Substitutions in an antibody Fv modelled against pyocin activator protein PrtN

The target is PrtN, a bacterial protein that activates pyocin production. The site lies on the helical stretches T34 to A41 and S68 to H79 and on nearby loops, and is named here by position along the sequence below.

Target sequence: MSDLVKRLESQFNTALLPAETVRVNFFPHLSEDTFNRRARANDLGFPIIRTDRSQKAAMFVHVDDLASYLESRRTVAVHEHVTLSRSMSHA

Starting Fv: VH: QVQLQQPGAELVKPGASVKLSCKASGYDIAADHMHWVKQRPGRGLEWIGRIFPYTGDTKYNEKFKSKATLTVDKPSSTAYMQLSSLTSEDSAVYYCARQDTSEIGGMRYWGQGTTVTVSS VL: QAVVTQESALTTSPGETVTLTCRSSTGAVGDDQIFNWVQEKPDHLFTGLIGGTSDRVPGVPARFSGSLIGNKAALTITGAQTEDEAIYFCALIYNGLTVFGGGTKLTVL

A model of the two together, with the target as the first chain:
Amino acid sequence: MSDLVKRLESQFNTALLPAETVRVNFFPHLSEDTFNRRARANDLGFPIIRTDRSQKAAMFVHVDDLASYLESRRTVAVHEHVTLSRSMSHA
Amino acid sequence: QVQLQQPGAELVKPGASVKLSCKASGYDIAADHMHWVKQRPGRGLEWIGRIFPYTGDTKYNEKFKSKATLTVDKPSSTAYMQLSSLTSEDSAVYYCARQDTSEIGGMRYWGQGTTVTVSS
Amino acid sequence: QAVVTQESALTTSPGETVTLTCRSSTGAVGDDQIFNWVQEKPDHLFTGLIGGTSDRVPGVPARFSGSLIGNKAALTITGAQTEDEAIYFCALIYNGLTVFGGGTKLTVL
Repeated sequence: MSDLVKRLESQFNTALLPAETVRVNFFPHLSEDTFNRRARANDLGFPIIRTDRSQKAAMFVHVDDLASYLESRRTVAVHEHVTLSRSMSHA
Repeated sequence: QVQLQQPGAELVKPGASVKLSCKASGYDIAADHMHWVKQRPGRGLEWIGRIFPYTGDTKYNEKFKSKATLTVDKPSSTAYMQLSSLTSEDSAVYYCARQDTSEIGGMRYWGQGTTVTVSS
Repeated sequence: QAVVTQESALTTSPGETVTLTCRSSTGAVGDDQIFNWVQEKPDHLFTGLIGGTSDRVPGVPARFSGSLIGNKAALTITGAQTEDEAIYFCALIYNGLTVFGGGTKLTVL
């Protein structure tokens, strides 16, 4: 179990975050309309949970899935940092 | 530079299986979705499916669910697609393509494709 | 399932503005649908152009833009160049699935 899941649950006081909370905190570069369209199309890289099957149902993200997504982005950032450091030291 | 390296050609017999590789360089394969796409001459593109390498989660075009299996070997930064029970209809060029879902989305980088020829 | 339709061919001239369109068989573009655009140049050279319907992939020239026009997705090339001669595919994304259009061959004369 990831320590990140515990931290996210503590920060937001829920295991199930409203999609707009996720957007504001982790995707502020996407407008609400763009983010929601991608969420409805299942194009964000993590599952979207709706409380029923209605297209009008509120959208949520489970902290487990959000944590997995964020850790995947951390992996990219670590790789880029190591690569940049090697270029500087070998230049 | 981000590159997706695929073998140029595979010659296989009907009824056999083949495992196509897509080796990523210049980025960590675990971070982005990897798509697989089929192209037959004069027939445009068919989406086969995608894999999220970090979790192993997959989504398939229903047409290919019994034909294709997508996997990733993270240590070697290589995505794989296995095609089973090959027929002449499977002769095509197969591409891998990377999608960065954290930003704008879309299939940003493509391999140059593997030509699969199924012949007796 | 959805069928995605594009013009089979278009011809333009250097400096002209040209718009390629992409339509889903489901009719009007829903708020759960995304259209992406991909360029194929000779020898199977594919490059992503547009993601999220309207967002240019980093490194793609500014003359390329994506939009929705009525019930269609559109790729507009403002000031076409001879190197833009290529086949352009749109891709509809919905419910985590991708469906490609038949592609538009753009000729720049």

All structures and binding outcomes described here are computed, and none is measured. Numbering is sequential along each chain and follows no antibody scheme. In the starting model, the heavy-chain loops mainly meet the target's S68 to H79 helix and the region around R38 and G45, while the light-chain loops cover target R37 to D43. Each mutant is built on the running best, initially the starting Fv, and compared with it.

Mutant 1. Heavy-chain G26A with light-chain D32I is predicted to weaken binding greatly. In CDR-H1, G26 only grazes target H79, whereas light-chain D32, in CDR-L1, packs against target R40 and hydrogen-bonds to Q55. The mutant cannot be placed reliably on the target. Isoleucine removes an acid from beside an arginine, and alanine restricts a flexible backbone, so either could be responsible.

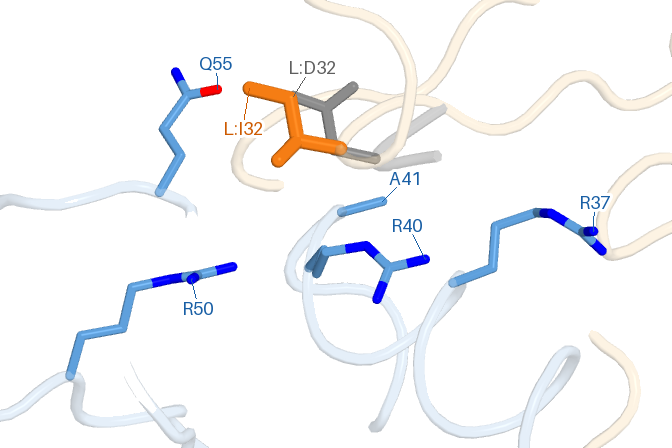
Light-chain D32I near target R37, R40 and Q55, with the old side chain gray, the new one orange and target residues blue. Here and below, any dashes link polar atoms that lie close in one sampled model; some don't hold up in repeat predictions, and the text doesn't count them.

Mutant 2. Light-chain D32S/Q33E is predicted to weaken binding. Beside D32, the backbone of Q33 hydrogen-bonds to target R37, and the mutant's docking is too uncertain to show whether either residue's contacts survive. The pair preserves the net charge of CDR-L1 but moves the acid along by one position, which suggests that overall charge is not enough here.

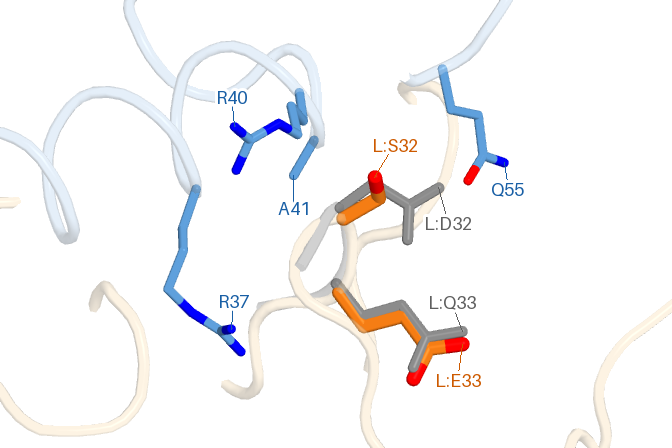
Light-chain D32S/Q33E with target R37, R40, A41 and Q55.

Mutant 3. Heavy-chain D28N/I104V is predicted to strengthen binding and becomes the running best. D28, in CDR-H1, lies against target T75 and H79, while N28 lies against V76. In CDR-H3, valine at 104 just brushes target R38, as isoleucine does. A neutral amide may suit the partly nonpolar helix surface better than an acid, but neither substitution is tested alone.

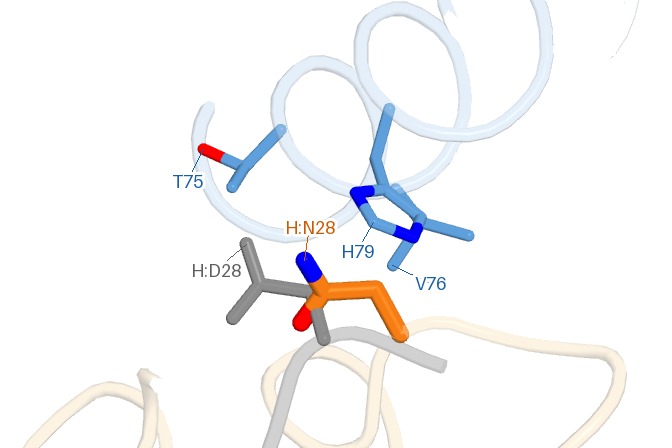
Heavy-chain D28N with target T75, V76 and H79.

Mutant 4. With light-chain G96L, predicted binding weakens sharply. This CDR-L3 glycine forms a backbone-to-backbone hydrogen bond with target A41, and the leucine mutant has no dependable docked structure. Such a bond needs close approach, which a bulky side chain may prevent by crowding the target or reshaping the loop.

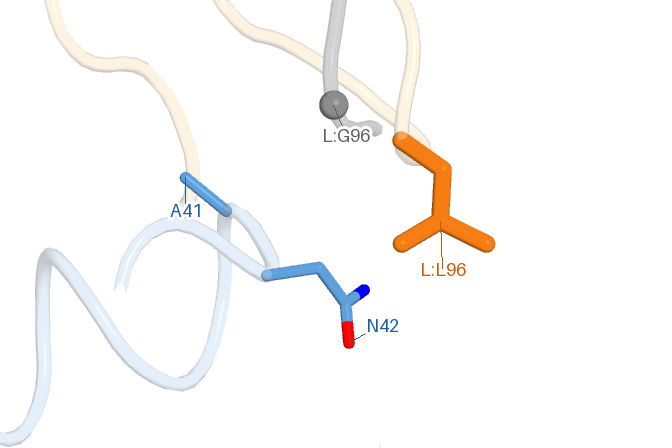
Light-chain G96L with target A41 and N42.

Mutant 5. Heavy-chain T101Y leaves predicted binding about the same and is not kept. The backbone of T101, in CDR-H3, hydrogen-bonds to target R38, whereas tyrosine instead packs on target L44 and G45. Heavy-chain N28 and F52 gain packing on the target helix, but heavy-chain A31 loses it on target R73 and heavy-chain S102 loses its bond to target H29. The gains and losses appear to cancel.

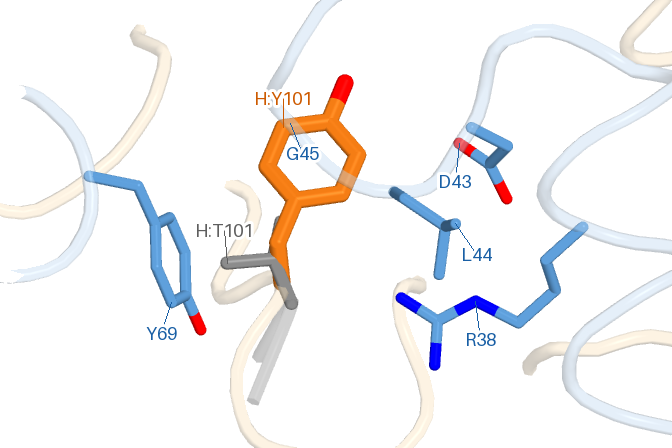
Heavy-chain T101Y with target R38, D43, L44, G45 and Y69.

Mutant 6. Light-chain I34P is predicted to weaken binding severely. I34, in CDR-L1, rests against target R37, R38 and D43, where a nonpolar side chain can cover the carbon portions of charged residues. No reliable complex emerges with proline, which probably both removes this packing and distorts the loop.

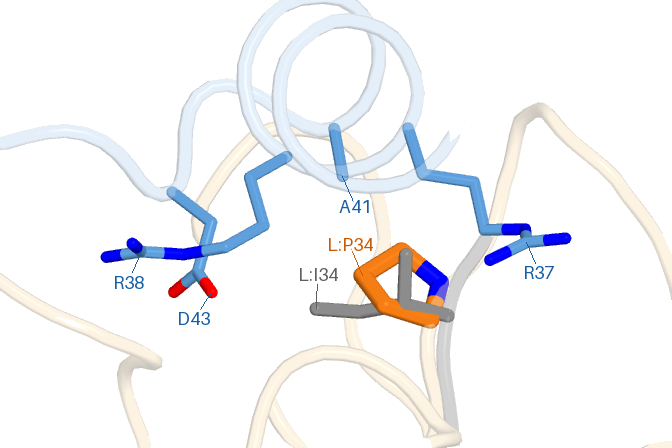
Light-chain I34P with target R37, R38, A41 and D43.

Mutant 7. Heavy-chain G105T makes no appreciable difference to predicted binding and is set aside. The CDR-H3 glycine skims target R38 and D43, and threonine makes no consistent contact. Elsewhere, heavy-chain D100 gains a salt bridge to target R73 and heavy-chain F52 packs on target S72, while heavy-chain A31 loses its packing on R73. Position 105 seems peripheral enough to accept a small side chain.

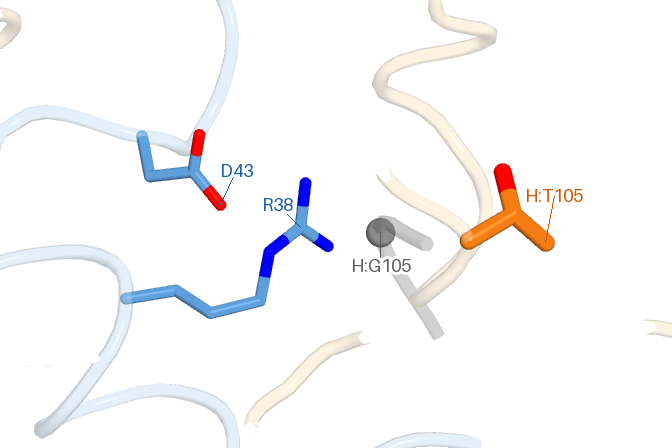
Heavy-chain G105T with target R38 and D43.

Mutant 8. For heavy-chain A31Y, the prediction is weaker binding. The CDR-H1 alanine fits against target S72, R73 and V76, with its backbone hydrogen-bonded to R73. Tyrosine shifts that bond to S72 and packs on S72 and T75, and heavy-chain Y54 loses its packing on target E71. The ring is probably too large for the close fit that alanine makes with this helix.

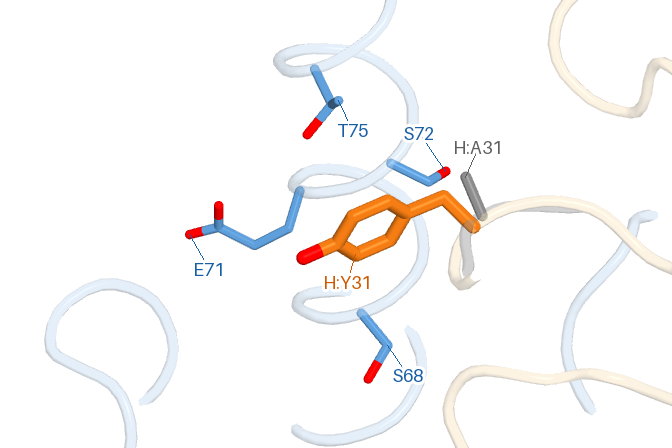
Heavy-chain A31Y with target S68, E71, S72 and T75, the old binder being superimposed on the new pose.

Mutant 9. Light-chain D32P is predicted to weaken binding. In the running best, this aspartate packs on target R40, and with proline the docking becomes uncertain. Isoleucine, serine and proline all remove the acid and all occur in poorer mutants, consistent with a preference for negative charge near R40. Only proline is tested alone, however, and it also constrains the backbone.

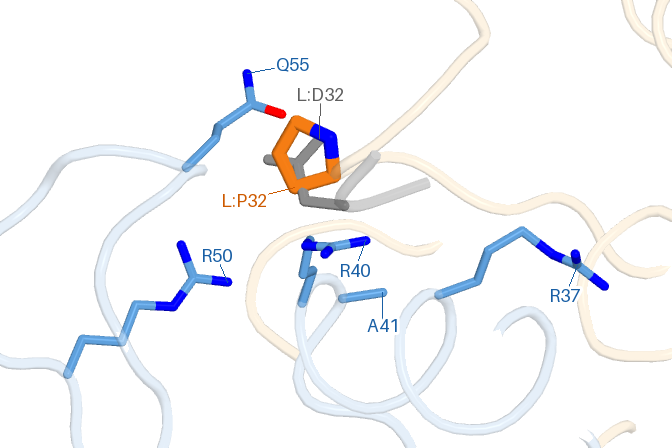
Light-chain D32P with target R37, R40 and Q55.

Mutant 10. Light-chain I93A weakens predicted binding. I93, in CDR-L3, packs on target D43, whereas alanine only just reaches A41 and D43. Added packing by heavy-chain N28 on target T75 and heavy-chain S102 on target R73 does not compensate. A lone methyl group may fill too little space or give the loop too little support.

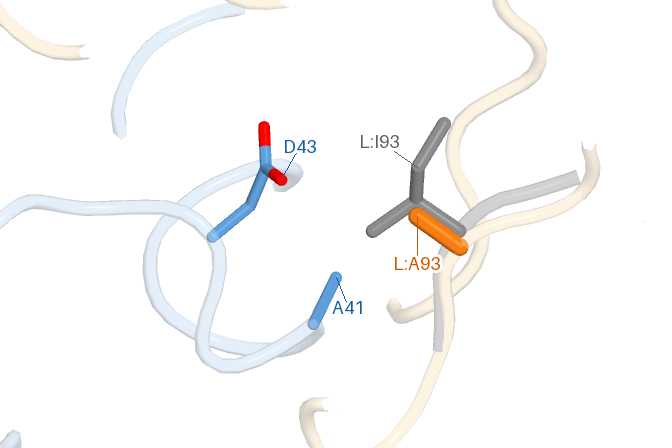
Light-chain I93A with target A41 and D43.

Mutant 11. Weaker binding is predicted for light-chain Q33Y. The backbone hydrogen bond from Q33 to target R37 disappears, and tyrosine finds no lasting contact, although heavy-chain S102 gains packing on target R73. Because the lost bond belongs to the backbone, the ring probably acts by shifting this part of CDR-L1.

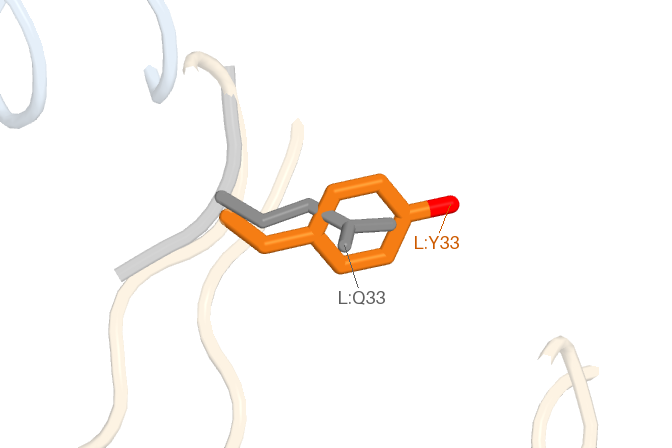
Light-chain Q33Y, with no target residue close enough to be drawn.

Mutant 12. Heavy-chain V104N/G106Q leaves predicted binding essentially unchanged and is not carried forward. In CDR-H3, position 104 stays at the fringe of target R38, and position 106 has no regular contact with either residue in place. Heavy-chain N28, A31 and F52 gain contacts around target S72 and T75, while A31 loses packing on R73. This stretch appears to tolerate polar side chains without benefiting from them.

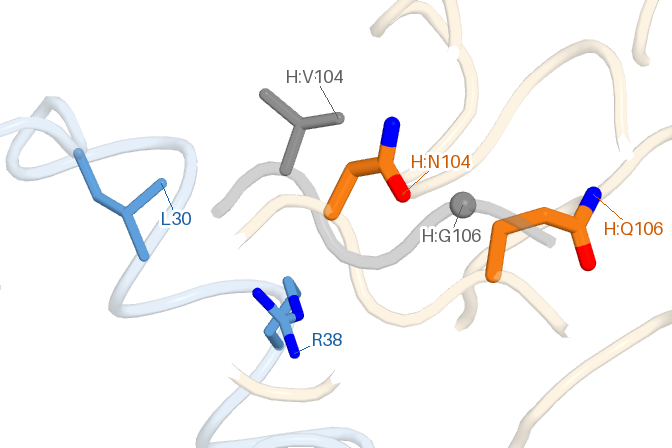
Heavy-chain V104N/G106Q with target L30 and R38.

Mutant 13. Heavy-chain S102A is predicted to strengthen binding and becomes the running best. The CDR-H3 serine hydrogen-bonds to target R73 and, through its backbone, to H29. Alanine keeps the backbone bond and packs on R73 instead. The hydroxyl is thus dispensable in the model, perhaps because a methyl group sits well against the arginine and costs less to remove from water.

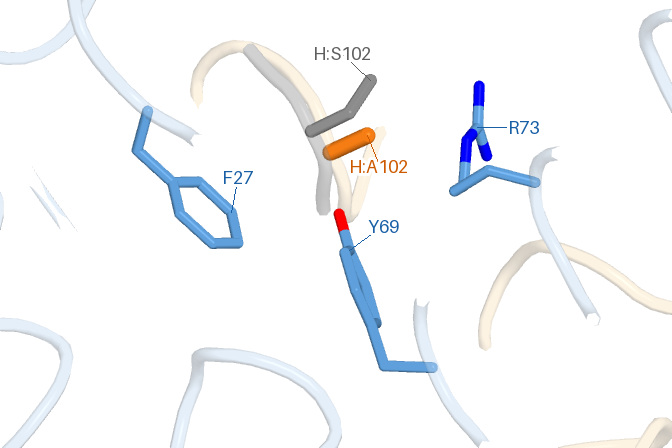
Heavy-chain S102A with target F27, Y69 and R73.

Mutant 14. Light-chain Y94A is predicted to weaken binding. Both tyrosine and alanine make only marginal contact with target A41, and the mutant even gains some packing elsewhere, including light-chain I34 on A41. The contacts do not explain the result. The ring may help hold CDR-L3 in shape.

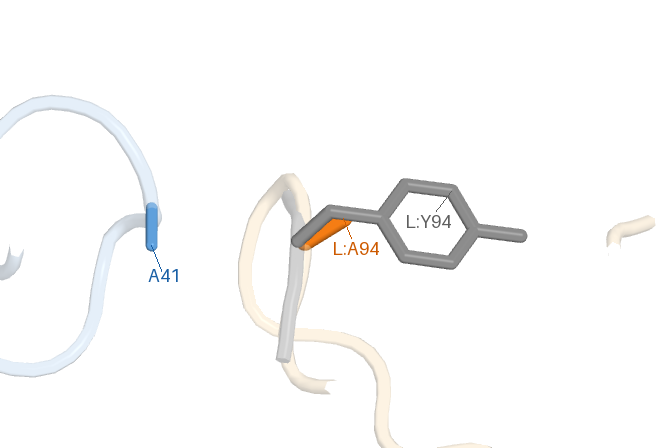
Light-chain Y94A with target A41.

Mutant 15. Light-chain I93T strengthens predicted binding and becomes the running best. Isoleucine's packing on target D43 gives way to slight contact with A41 and D43. Heavy-chain F52 gains packing on target G45, while backbone bonds from heavy-chain A31 to target R73 and light-chain D31 to target R40 are lost. Alanine at 93 makes the same slight contacts yet fares worse, so these do not account for the gain. Threonine may preserve isoleucine's branched support for the loop while being more polar beside D43.

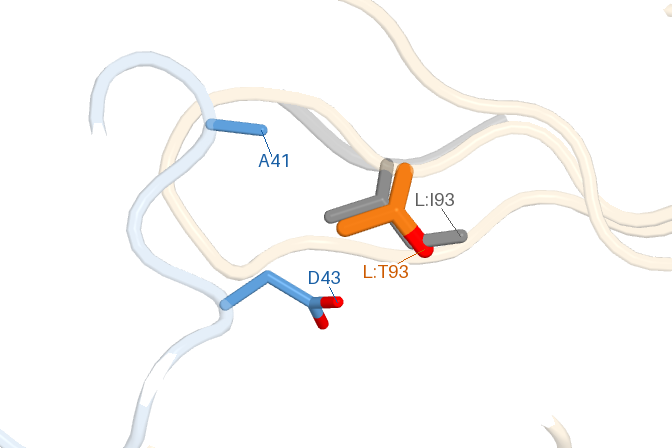
Light-chain I93T with target A41 and D43.

Mutant 16. Light-chain V57L is predicted to weaken binding greatly. Neither residue at this CDR-L2 position makes sustained contact with the target. Heavy-chain Q99 gains a hydrogen bond to the backbone of target D43, and heavy-chain F52 loses packing on target G45. These small shifts leave so large a loss unexplained.

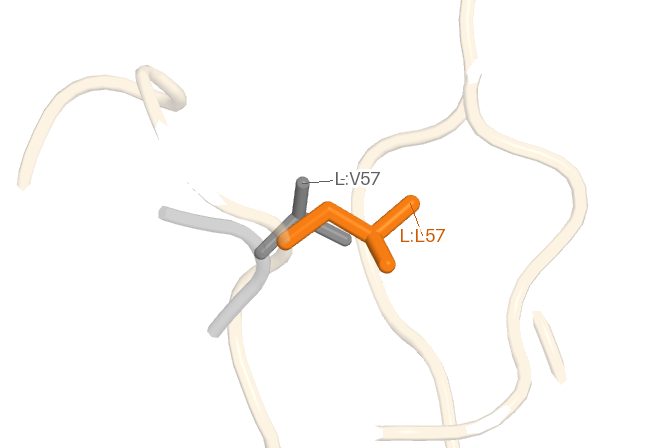
Light-chain V57L, with no target residue near enough to be shown.

The best design overall is mutant 15, carrying heavy-chain D28N/S102A/I104V and light-chain I93T. It is predicted to bind far more strongly than the starting Fv, and its modelled interface is of moderate confidence.

Final Fv: VH: QVQLQQPGAELVKPGASVKLSCKASGYNIAADHMHWVKQRPGRGLEWIGRIFPYTGDTKYNEKFKSKATLTVDKPSSTAYMQLSSLTSEDSAVYYCARQDTAEVGGMRYWGQGTTVTVSS VL: QAVVTQESALTTSPGETVTLTCRSSTGAVGDDQIFNWVQEKPDHLFTGLIGGTSDRVPGVPARFSGSLIGNKAALTITGAQTEDEAIYFCALTYNGLTVFGGGTKLTVL

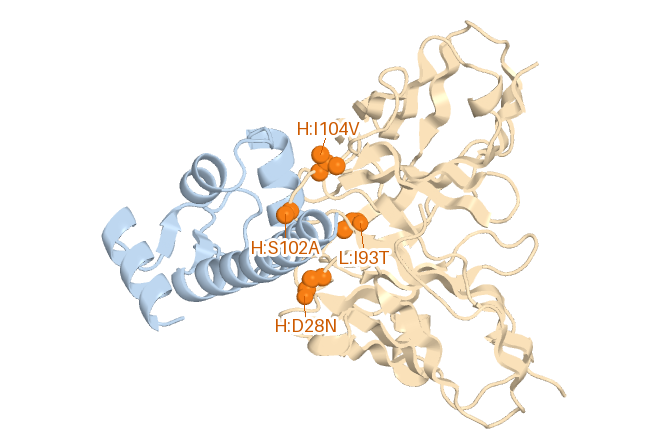
The whole final complex, with the target pale blue, the binder pale orange and side chains that differ from the start as orange spheres.

Against this target, the predictions favor a close fit around the arginines. Light-chain D31 forms a salt bridge with target R40, and light-chain D32 and Q33 are best retained beside R40 and R37. Nonpolar light-chain I34 covers target R37, R38 and D43. At target R73, heavy-chain D32 supplies an acid, and alanines at heavy-chain 31 and 102 provide compact packing. Backbone hydrogen bonds tie heavy-chain 101 to 103 to target H29 and R38, and light-chain N95 and G96 to target A41. Heavy-chain R50 and Q99 bond to target D43, and heavy-chain Y54 lies along target S68 to S72, although these residues are not varied.

The predictions also favor threonine at light-chain 93, over isoleucine or alanine, and heavy-chain N28 together with V104. Heavy-chain 101 and 104 to 106 tolerate the changes tried. They disfavor proline at light-chain 32 or 34 and bulky replacements at heavy-chain 31 or light-chain 33 and 96. Light-chain Y94 and V57 are also best left alone, despite having little or no contact with the target.